# A nanobody against a bacterial C-deglycosylation enzyme beta subunit

Target sequence: MFDKMMLCDEGFENIVENGETIGFALLARLPYYRGLGLSMIEDIGLTVDGVPVARGDVRFSVRGRSWTLDEMETEYGDRWNFGEKAKVTVLRPGGLTPGAHKVEIAVRMRVSYLPFVPTTKTGRELQLAA

Starting nanobody (VHH): EVQLVESGGGVVQPGGSLRLSCAASGFTFSDYIMYWYRQAAGIERELIASITPSGSTYYVDSVKGRFTISRDNSENTMYLQMNSLRAEDTGLYYCARAKLYLEDGRYVIYLDEFYWGQGTLVTVSS

Folding the sequences together gives this model.
Amino acid sequence: MFDKMMLCDEGFENIVENGETIGFALLARLPYYRGLGLSMIEDIGLTVDGVPVARGDVRFSVRGRSWTLDEMETEYGDRWNFGEKAKVTVLRPGGLTPGAHKVEIAVRMRVSYLPFVPTTKTGRELQLAA
Amino acid sequence: EVQLVESGGGVVQPGGSLRLSCAASGFTFSDYIMYWYRQAAGIERELIASITPSGSTYYVDSVKGRFTISRDNSENTMYLQMNSLRAEDTGLYYCARAKLYLEDGRYVIYLDEFYWGQGTLVTVSS
Repeated sequence: MFDKMMLCDEGFENIVENGETIGFALLARLPYYRGLGLSMIEDIGLTVDGVPVARGDVRFSVRGRSWTLDEMETEYGDRWNFGEKAKVTVLRPGGLTPGAHKVEIAVRMRVSYLPFVPTTKTGRELQLAA
Repeated sequence: EVQLVESGGGVVQPGGSLRLSCAASGFTFSDYIMYWYRQAAGIERELIASITPSGSTYYVDSVKGRFTISRDNSENTMYLQMNSLRAEDTGLYYCARAKLYLEDGRYVIYLDEFYWGQGTLVTVSS
């Protein structure tokens, strides 16, 4: 809403642990006018090449700490700061093929400046290096 | 071509009043949520008020009771009446728009359709 880019150009990559590609990650900024406590993040939805990602496969990381989306709902001691690039990791054995992928991100917060709480979406093509 | 042009800013003493206007063109104004934001020097922009196409309004606590947002869909113009101005109201005031979609029973805003005006300066000083 306040920053013109929720999805960052950089940081779109497969994640390798112990020699195996376990998934992929991207960098995202909070689509709000200020930082929020993590418990105020209701959902982070992802769709890659038209295929939605299961909620349980999403991991959120800032400043060296990581959470599932369910864990964030009760995390009262940490924040997603304004302008901070959070690492959003999707658990997906084998990751993604190199090249262009269409990525849509949808963030729902527990607060709004409307009579209802909208989901804030953006989508763009991101390049995954070989 | 989408344009949002703010006007009505100026210098005013504490306790004074100003009326800002946001003239819109290049889109169907009556379909859009309209917003007023402000930015003081060295601070992030903050939302201060919003108004839906149907005229429902929202205000942040710091301006509630002092500022009134309104719109005239026939003139493609949004207004901000600012009363009882304080020094902390000093800043650059922007209008913005967003379109509300209904997708799968959920309200959705697409950030790439969000658009800002150029801003008008309000200075509240003695």

The site on the target, the beta subunit of a bacterial C-deglycosylation enzyme, comprised a largely hydrophobic loop from Ser112 to Pro118 and the strand that follows it, Thr119 to Thr122. Met1, Phe2, Met6, Tyr33 and Arg34 completed the surface. Numbering is sequential along each chain and follows no antibody scheme.

All structures and outcomes here came from a prediction model, and binding was never measured. Each candidate was made from the best design so far, the parent, and compared with it.

## CDR3 and the target strand

The first candidate, E103W + Y107L + V108E + I109Q, ranked worse than the starting nanobody. Neither molecule could be placed reliably on the target, so no contacts explain the effect of these CDR3 substitutions.

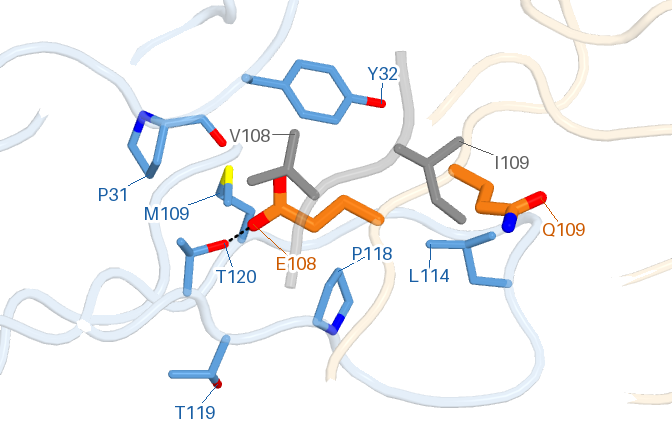
I109Q and V108E near target Pro118, Thr119 and Thr120, with the parent overlaid on the candidate's pose, old side chains in gray, new ones in orange and target residues in blue. These views use one predicted model apiece and draw its polar contacts as dashes; a bond that most other predictions lack is treated as absent in the text.

D112E was predicted to be advantageous and became the parent. The nanobody now took up a defined position, with its Glu112 hydrogen bonded to target Thr122 and resting against it. Glutamate carries the same charge as aspartate on a side chain one methylene longer, so the gain probably came from reach.

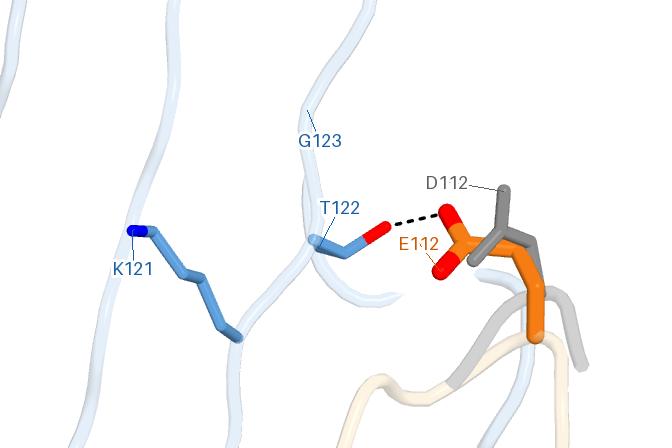
D112E beside target Lys121, Thr122 and Gly123.

E112L ranked far worse, and the model lost any clear placement of the binder. Leucine has roughly the bulk of glutamate, but its side chain cannot hydrogen bond to target Thr122. Together with the aspartate result, this suggested that the position needed both length and a polar tip.

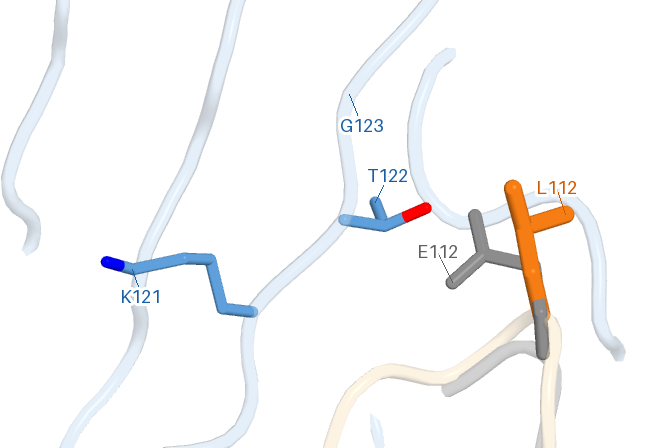
E112L with target Lys121, Thr122 and Gly123.

S56T + Y107F was tolerated, ranking about level with the parent, which was retained. In CDR2, Thr56 lay against target Pro115, which serine had only grazed. Phe107 kept the tyrosine's contact with target Phe116 and its backbone hydrogen bond to Thr119, and also reached Pro118. The tyrosine hydroxyl seemed dispensable, while the extra packing brought no net benefit.

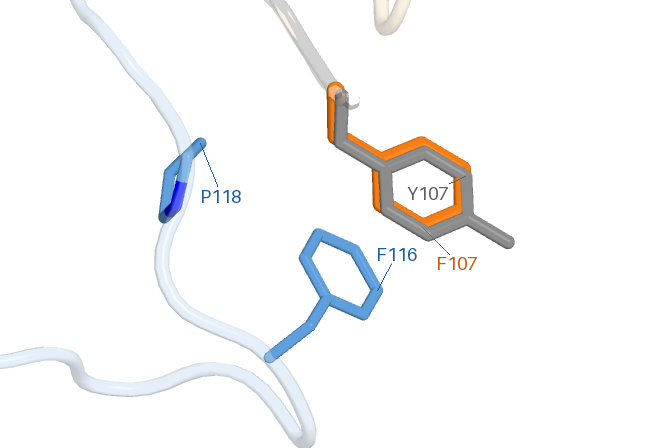
Y107F beside target Phe116 and Pro118.

Y107H + L111N ranked better, and both substitutions were carried forward. His107 made the same contacts as phenylalanine had. Leu111 had sat among target Asp3, Met6, Pro31 and Thr120. Of these, Asn111 kept only Met6, but it preserved the main-chain bond to target Lys121 and added a hydrogen bond to the backbone of Lys4. That polar contact may have helped, although neither substitution was tested alone.

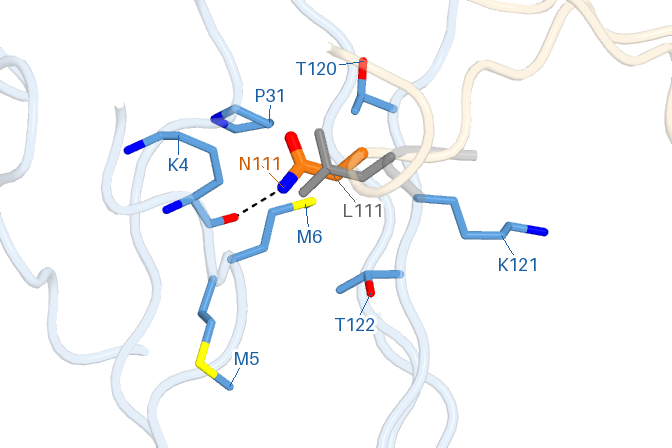
L111N among target Lys4, Met6, Pro31, Thr120 and Lys121.

## The end of CDR3 and the target's N-terminus

F114E was predicted to be severely damaging. Binder Phe114 had no persistent contact with the target, yet replacing it left the complex unresolved. The ring may have supported the conformation of CDR3 in this parent, but the interface contacts offer no explanation.

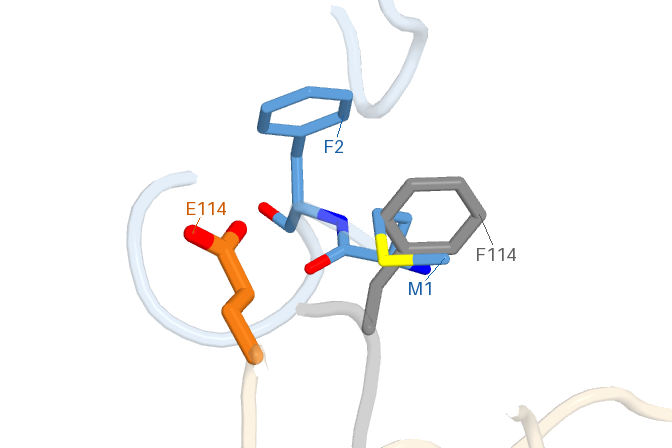
F114E near target Met1 and Phe2.

A98Q + N111P + F114E ranked better and became the parent, despite including the substitution that had just been damaging. Pro111, which has no backbone NH, gave up the hydrogen bonds to target Lys4 and Lys121 and nestled against Phe2, Met6 and Thr120. Glu114 touched target Met1, while Gln98, like the alanine before it, made no lasting contact.

The rest of the interface adjusted as well. Binder Tyr58 gained target Ser112, whereas binder Tyr35, Tyr37 and Glu44 lost their contacts with target Leu114, Tyr33 and Arg34, respectively. Proline may have set the loop in a shape that accommodated Glu114, but the gain can be assigned only to the combination.

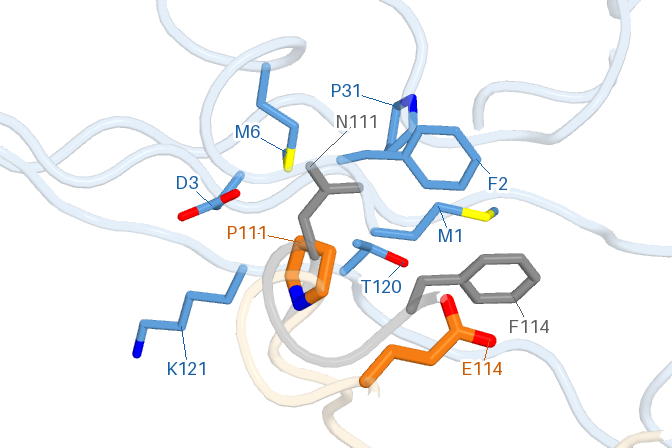
N111P and F114E with target Met1, Phe2, Met6 and Thr120.

## CDR2 and CDR3 along the loop and strand

T52S + I109M ranked far worse. Met109 preserved the isoleucine's contact with target Pro118 and its backbone bonds to Thr119 and Lys121, but Ser52, lacking threonine's methyl group, no longer held target Pro115. The binder shifted, bringing its Tyr37 and Leu47 onto target Tyr33, while its Ile33 left target Leu114 and its Ser50 lost a hydrogen bond to the Tyr113 backbone. A looser hold on the target loop was a plausible cause, and either substitution could have triggered it.

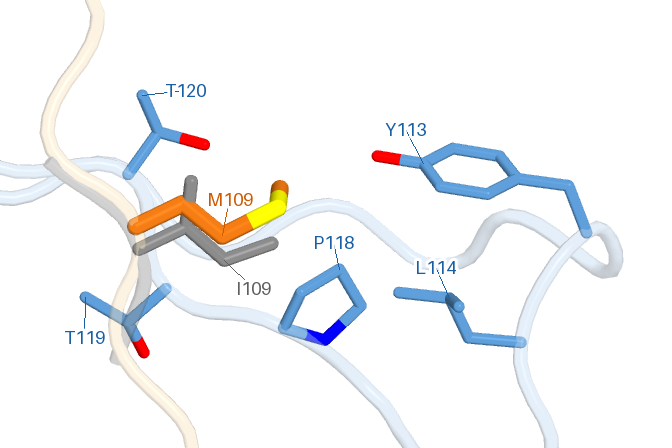
I109M near target Leu114, Pro118, Thr119 and Thr120.

S50G + R106S + Y110A + E114H was predicted to be very damaging, with no dependable docking. It removed the Ser50 hydroxyl that bonded to target Tyr113, the Tyr110 ring that lay on target Lys121, and the glutamate next to target Met1. Any relief of repulsion between binder Arg106 and target Arg108 was apparently too small to compensate.

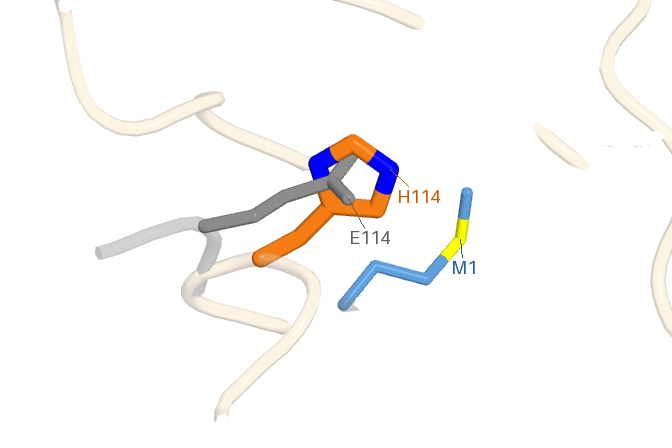
E114H beside target Met1, with the candidate overlaid on the parent's pose.

Q98S + H107T + P111L + E112D also ranked far below the parent, and its orientation was uncertain. The substitutions replaced the histidine on target Phe116 and Pro118 and the proline on Phe2, Met6 and Thr120, and shortened the acid that reached Thr122. Given the earlier effect of D112E alone, the return to aspartate was a likely contributor.

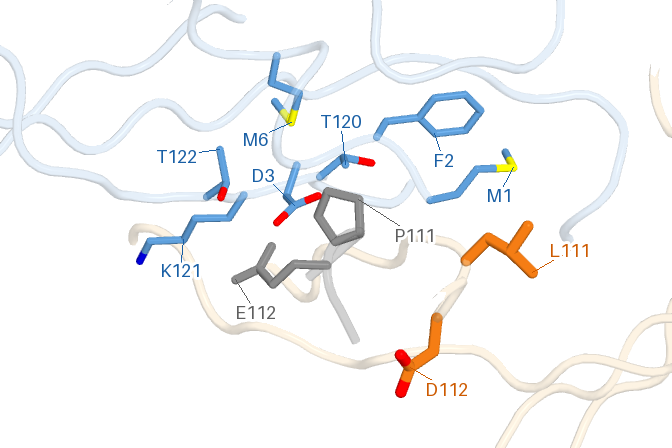
P111L and E112D on the parent's pose, near target Phe2, Met6, Thr120 and Thr122.

With F29I + S54G the ranking was essentially unchanged, and the parent stayed. Neither position, in CDR1 and CDR2 respectively, engaged the target consistently before or after, which may explain the tolerance. New contacts from binder Leu47 to target Tyr33 and from binder Ile109 to target Thr120 brought no evident advantage.

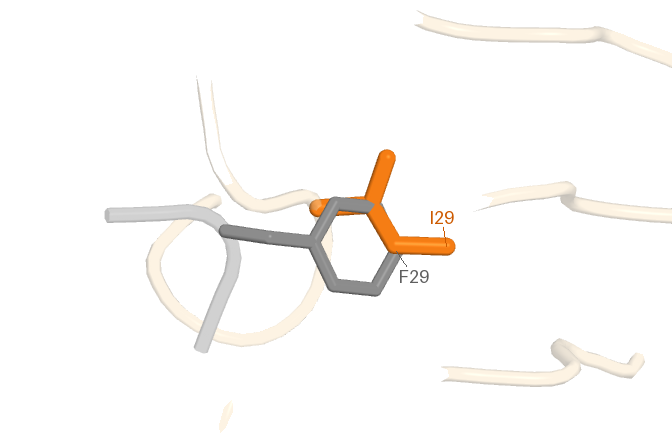
F29I, with no target residue close enough to draw.

Y58T + R106E + I109P + Y110W ranked much worse and gave no convincing complex. The backbone of binder Ile109 had paired with target Thr119 and Lys121, and proline cannot donate the amide hydrogen that such pairing uses. The candidate also lost the Tyr58 ring from target Ser112 and Tyr113, and put a larger ring at 110. Any of these could have outweighed a more suitable charge near target Arg108.

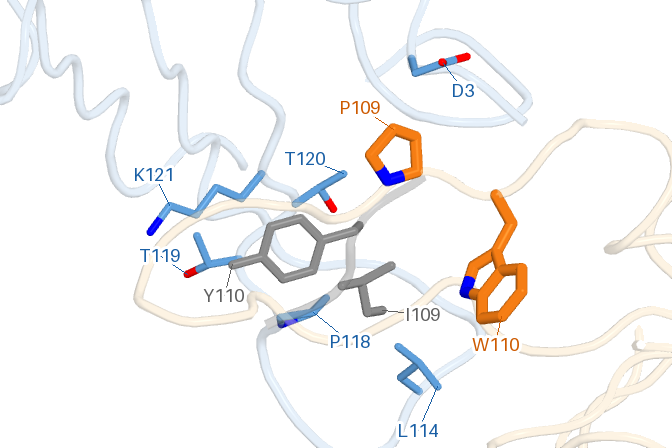
I109P and Y110W on the parent's pose, alongside target Pro118 to Lys121.

S50A alone was predicted to be damaging. Removing the hydroxyl abolished the hydrogen bond to the backbone of target Tyr113. Binder Ile33, Thr52 and Pro111 also came away from target Leu114, Pro115 and Phe2, respectively, and fresh packing on target Tyr33 and Thr120 did not make up the loss. This small polar side chain seemed to keep the target loop aligned with its other partners.

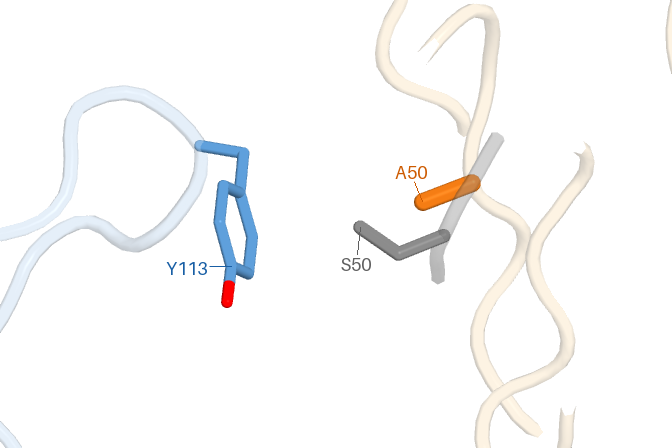
S50A beside target Tyr113.

I33G + T52S + H107F ranked far worse, leaving the binder without a settled position. Phenylalanine at 107 had been tolerated in an earlier parent, so suspicion fell more on the other substitutions. Both stripped away nonpolar surface, from Ile33 against target Leu114 and from Thr52 against target Pro115.

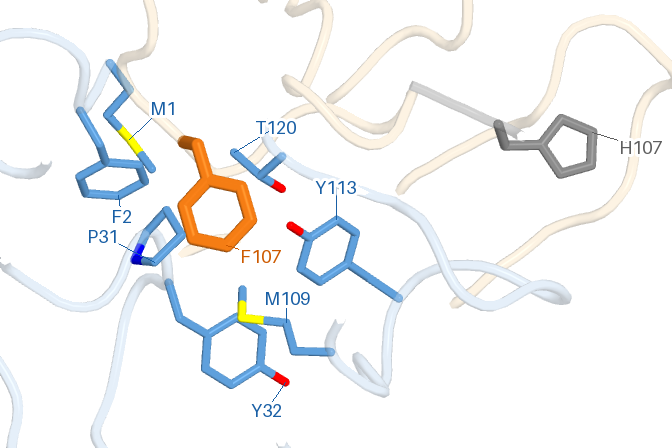
H107F overlaid on the parent's pose, with target residues including Met1, Phe2, Pro31 and Tyr113.

For E103D + R106T + H107N + I109S, the prediction was again heavy damage and no trustworthy placement. Binder Glu103 had formed a salt bridge with target Lys121, which the shorter aspartate might not reach. Asparagine and serine also offered less surface to target Phe116 and Pro118 than histidine and isoleucine had. These effects could not be separated.

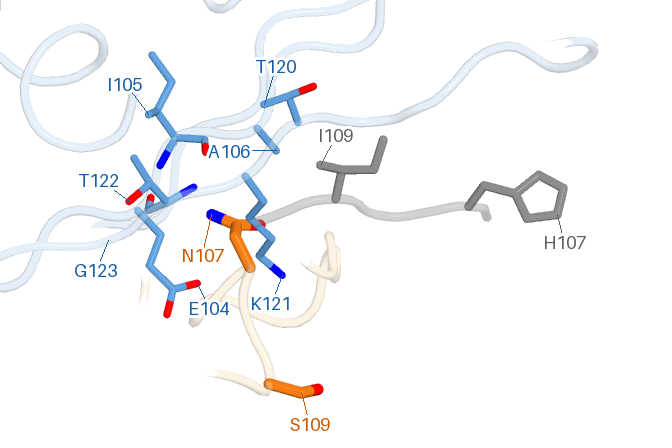
I109S and H107N overlaid on the parent's pose, with target Glu104 to Ala106 and Thr120 to Gly123.

## CDR1, CDR2 and the neighbouring framework

F29L + S54G + T57I + E113D ranked better and was carried forward. None of these positions was in sustained contact with the target, before or after. Elsewhere, framework Tyr37 and Leu47 settled against target Tyr33, and Pro111 gained target Thr122. The benefit was presumably indirect, perhaps through loop conformation. The Tyr33 contacts had also appeared in candidates that ranked worse, so they were not a sufficient explanation.

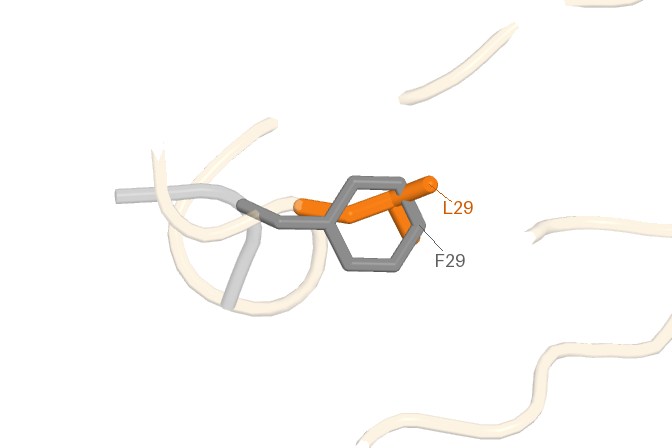
F29L, with the parent overlaid on the candidate's pose and no target residue near enough to show.

Y35M + I109E ranked far worse, and the model could no longer locate the binder with confidence. Methionine replaced the aromatic ring that had rested on target Tyr113. Glutamate could in principle have kept the backbone bonds to target Thr119 and Lys121, but it favors an extended strand less than isoleucine does and would bring a charge near the hydrophobic loop. Either change may have been responsible.

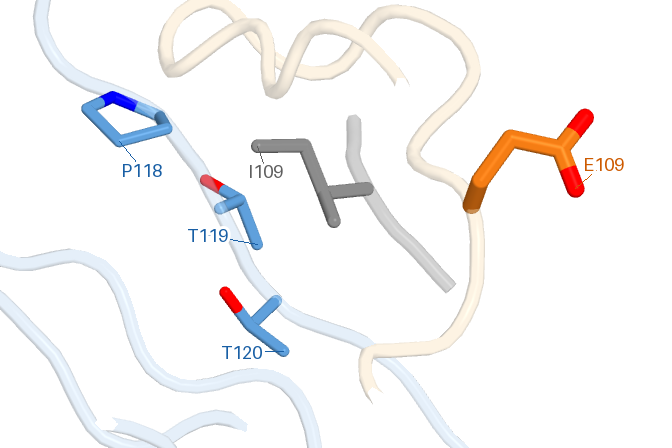
I109E on the parent's pose, near target Pro118, Thr119 and Thr120.

I33L + Y35K + Y58H was predicted to be highly damaging, with no well-defined complex. In the parent, Ile33 met target Leu114, Tyr35 met target Tyr113, and Tyr58 covered target Ser112 and Tyr113. Altering the branching, introducing a charge and shrinking a ring all at once probably spoiled the fit to this loop.

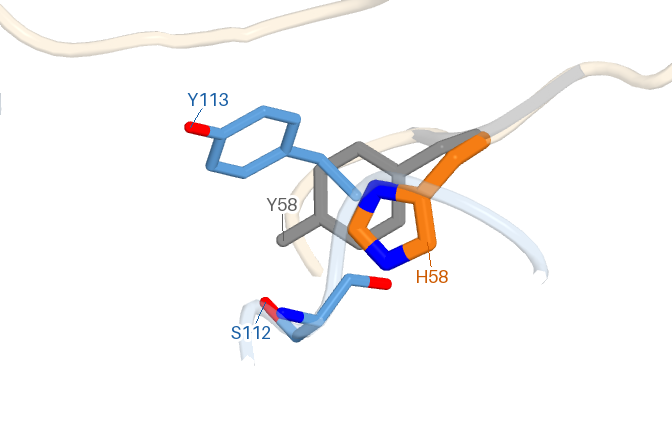
Y58H on the parent's pose, beside target Ser112 and Tyr113.

## The whole interface

The best design was the candidate that added F29L + S54G + T57I + E113D, having inherited A98Q + Y107H + L111P + D112E + F114E relative to the start. It ranked far better than the starting nanobody, and its interface was predicted with confidence.

Final sequence: EVQLVESGGGVVQPGGSLRLSCAASGFTLSDYIMYWYRQAAGIERELIASITPGGSIYYVDSVKGRFTISRDNSENTMYLQMNSLRAEDTGLYYCARQKLYLEDGRHVIYPEDEYWGQGTLVTVSS

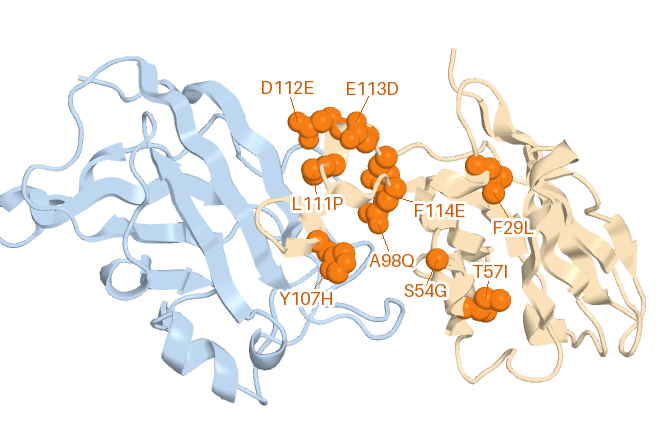
The final complex, with the target in pale blue, the binder in pale orange and side chains that differ from the start as orange spheres.

Along the target strand, the predictions favored a CDR3 that paired its backbone at 107 and 109 with target Thr119 and Lys121. The preferred arrangement had a ring at 107 joining Leu100 on target Phe116, isoleucine at 109, and Val108, Tyr110 and the acidic Glu103 around target Lys121. The clearest side-chain preference was for glutamate at 112, long and polar enough to bond to target Thr122. At the target's N-terminus, binder Pro111 lay on Met6, Glu114 on Phe2, and Trp116 on Met1 and Phe2, although Glu114 was favored only alongside Gln98 and Pro111.

Against the target loop, the predictions favored the Ser50 hydroxyl bonded to the backbone of target Tyr113, surrounded by complementary packing. This meant aromatic residues at 35 and 58 for Tyr113, a branched aliphatic residue at 33 for Leu114, and threonine at 52 for Pro115, with framework Tyr37 and Leu47 covering target Tyr33.

Single substitutions argued against shortening the acid at 112, making it nonpolar, or removing the hydroxyl at 50. Combined substitutions argued, less directly, against replacing Ile109 and against trimming or charging the binder surface that faced the target loop. Positions 29, 54 and 57, away from direct contact, appeared to leave more room for variation.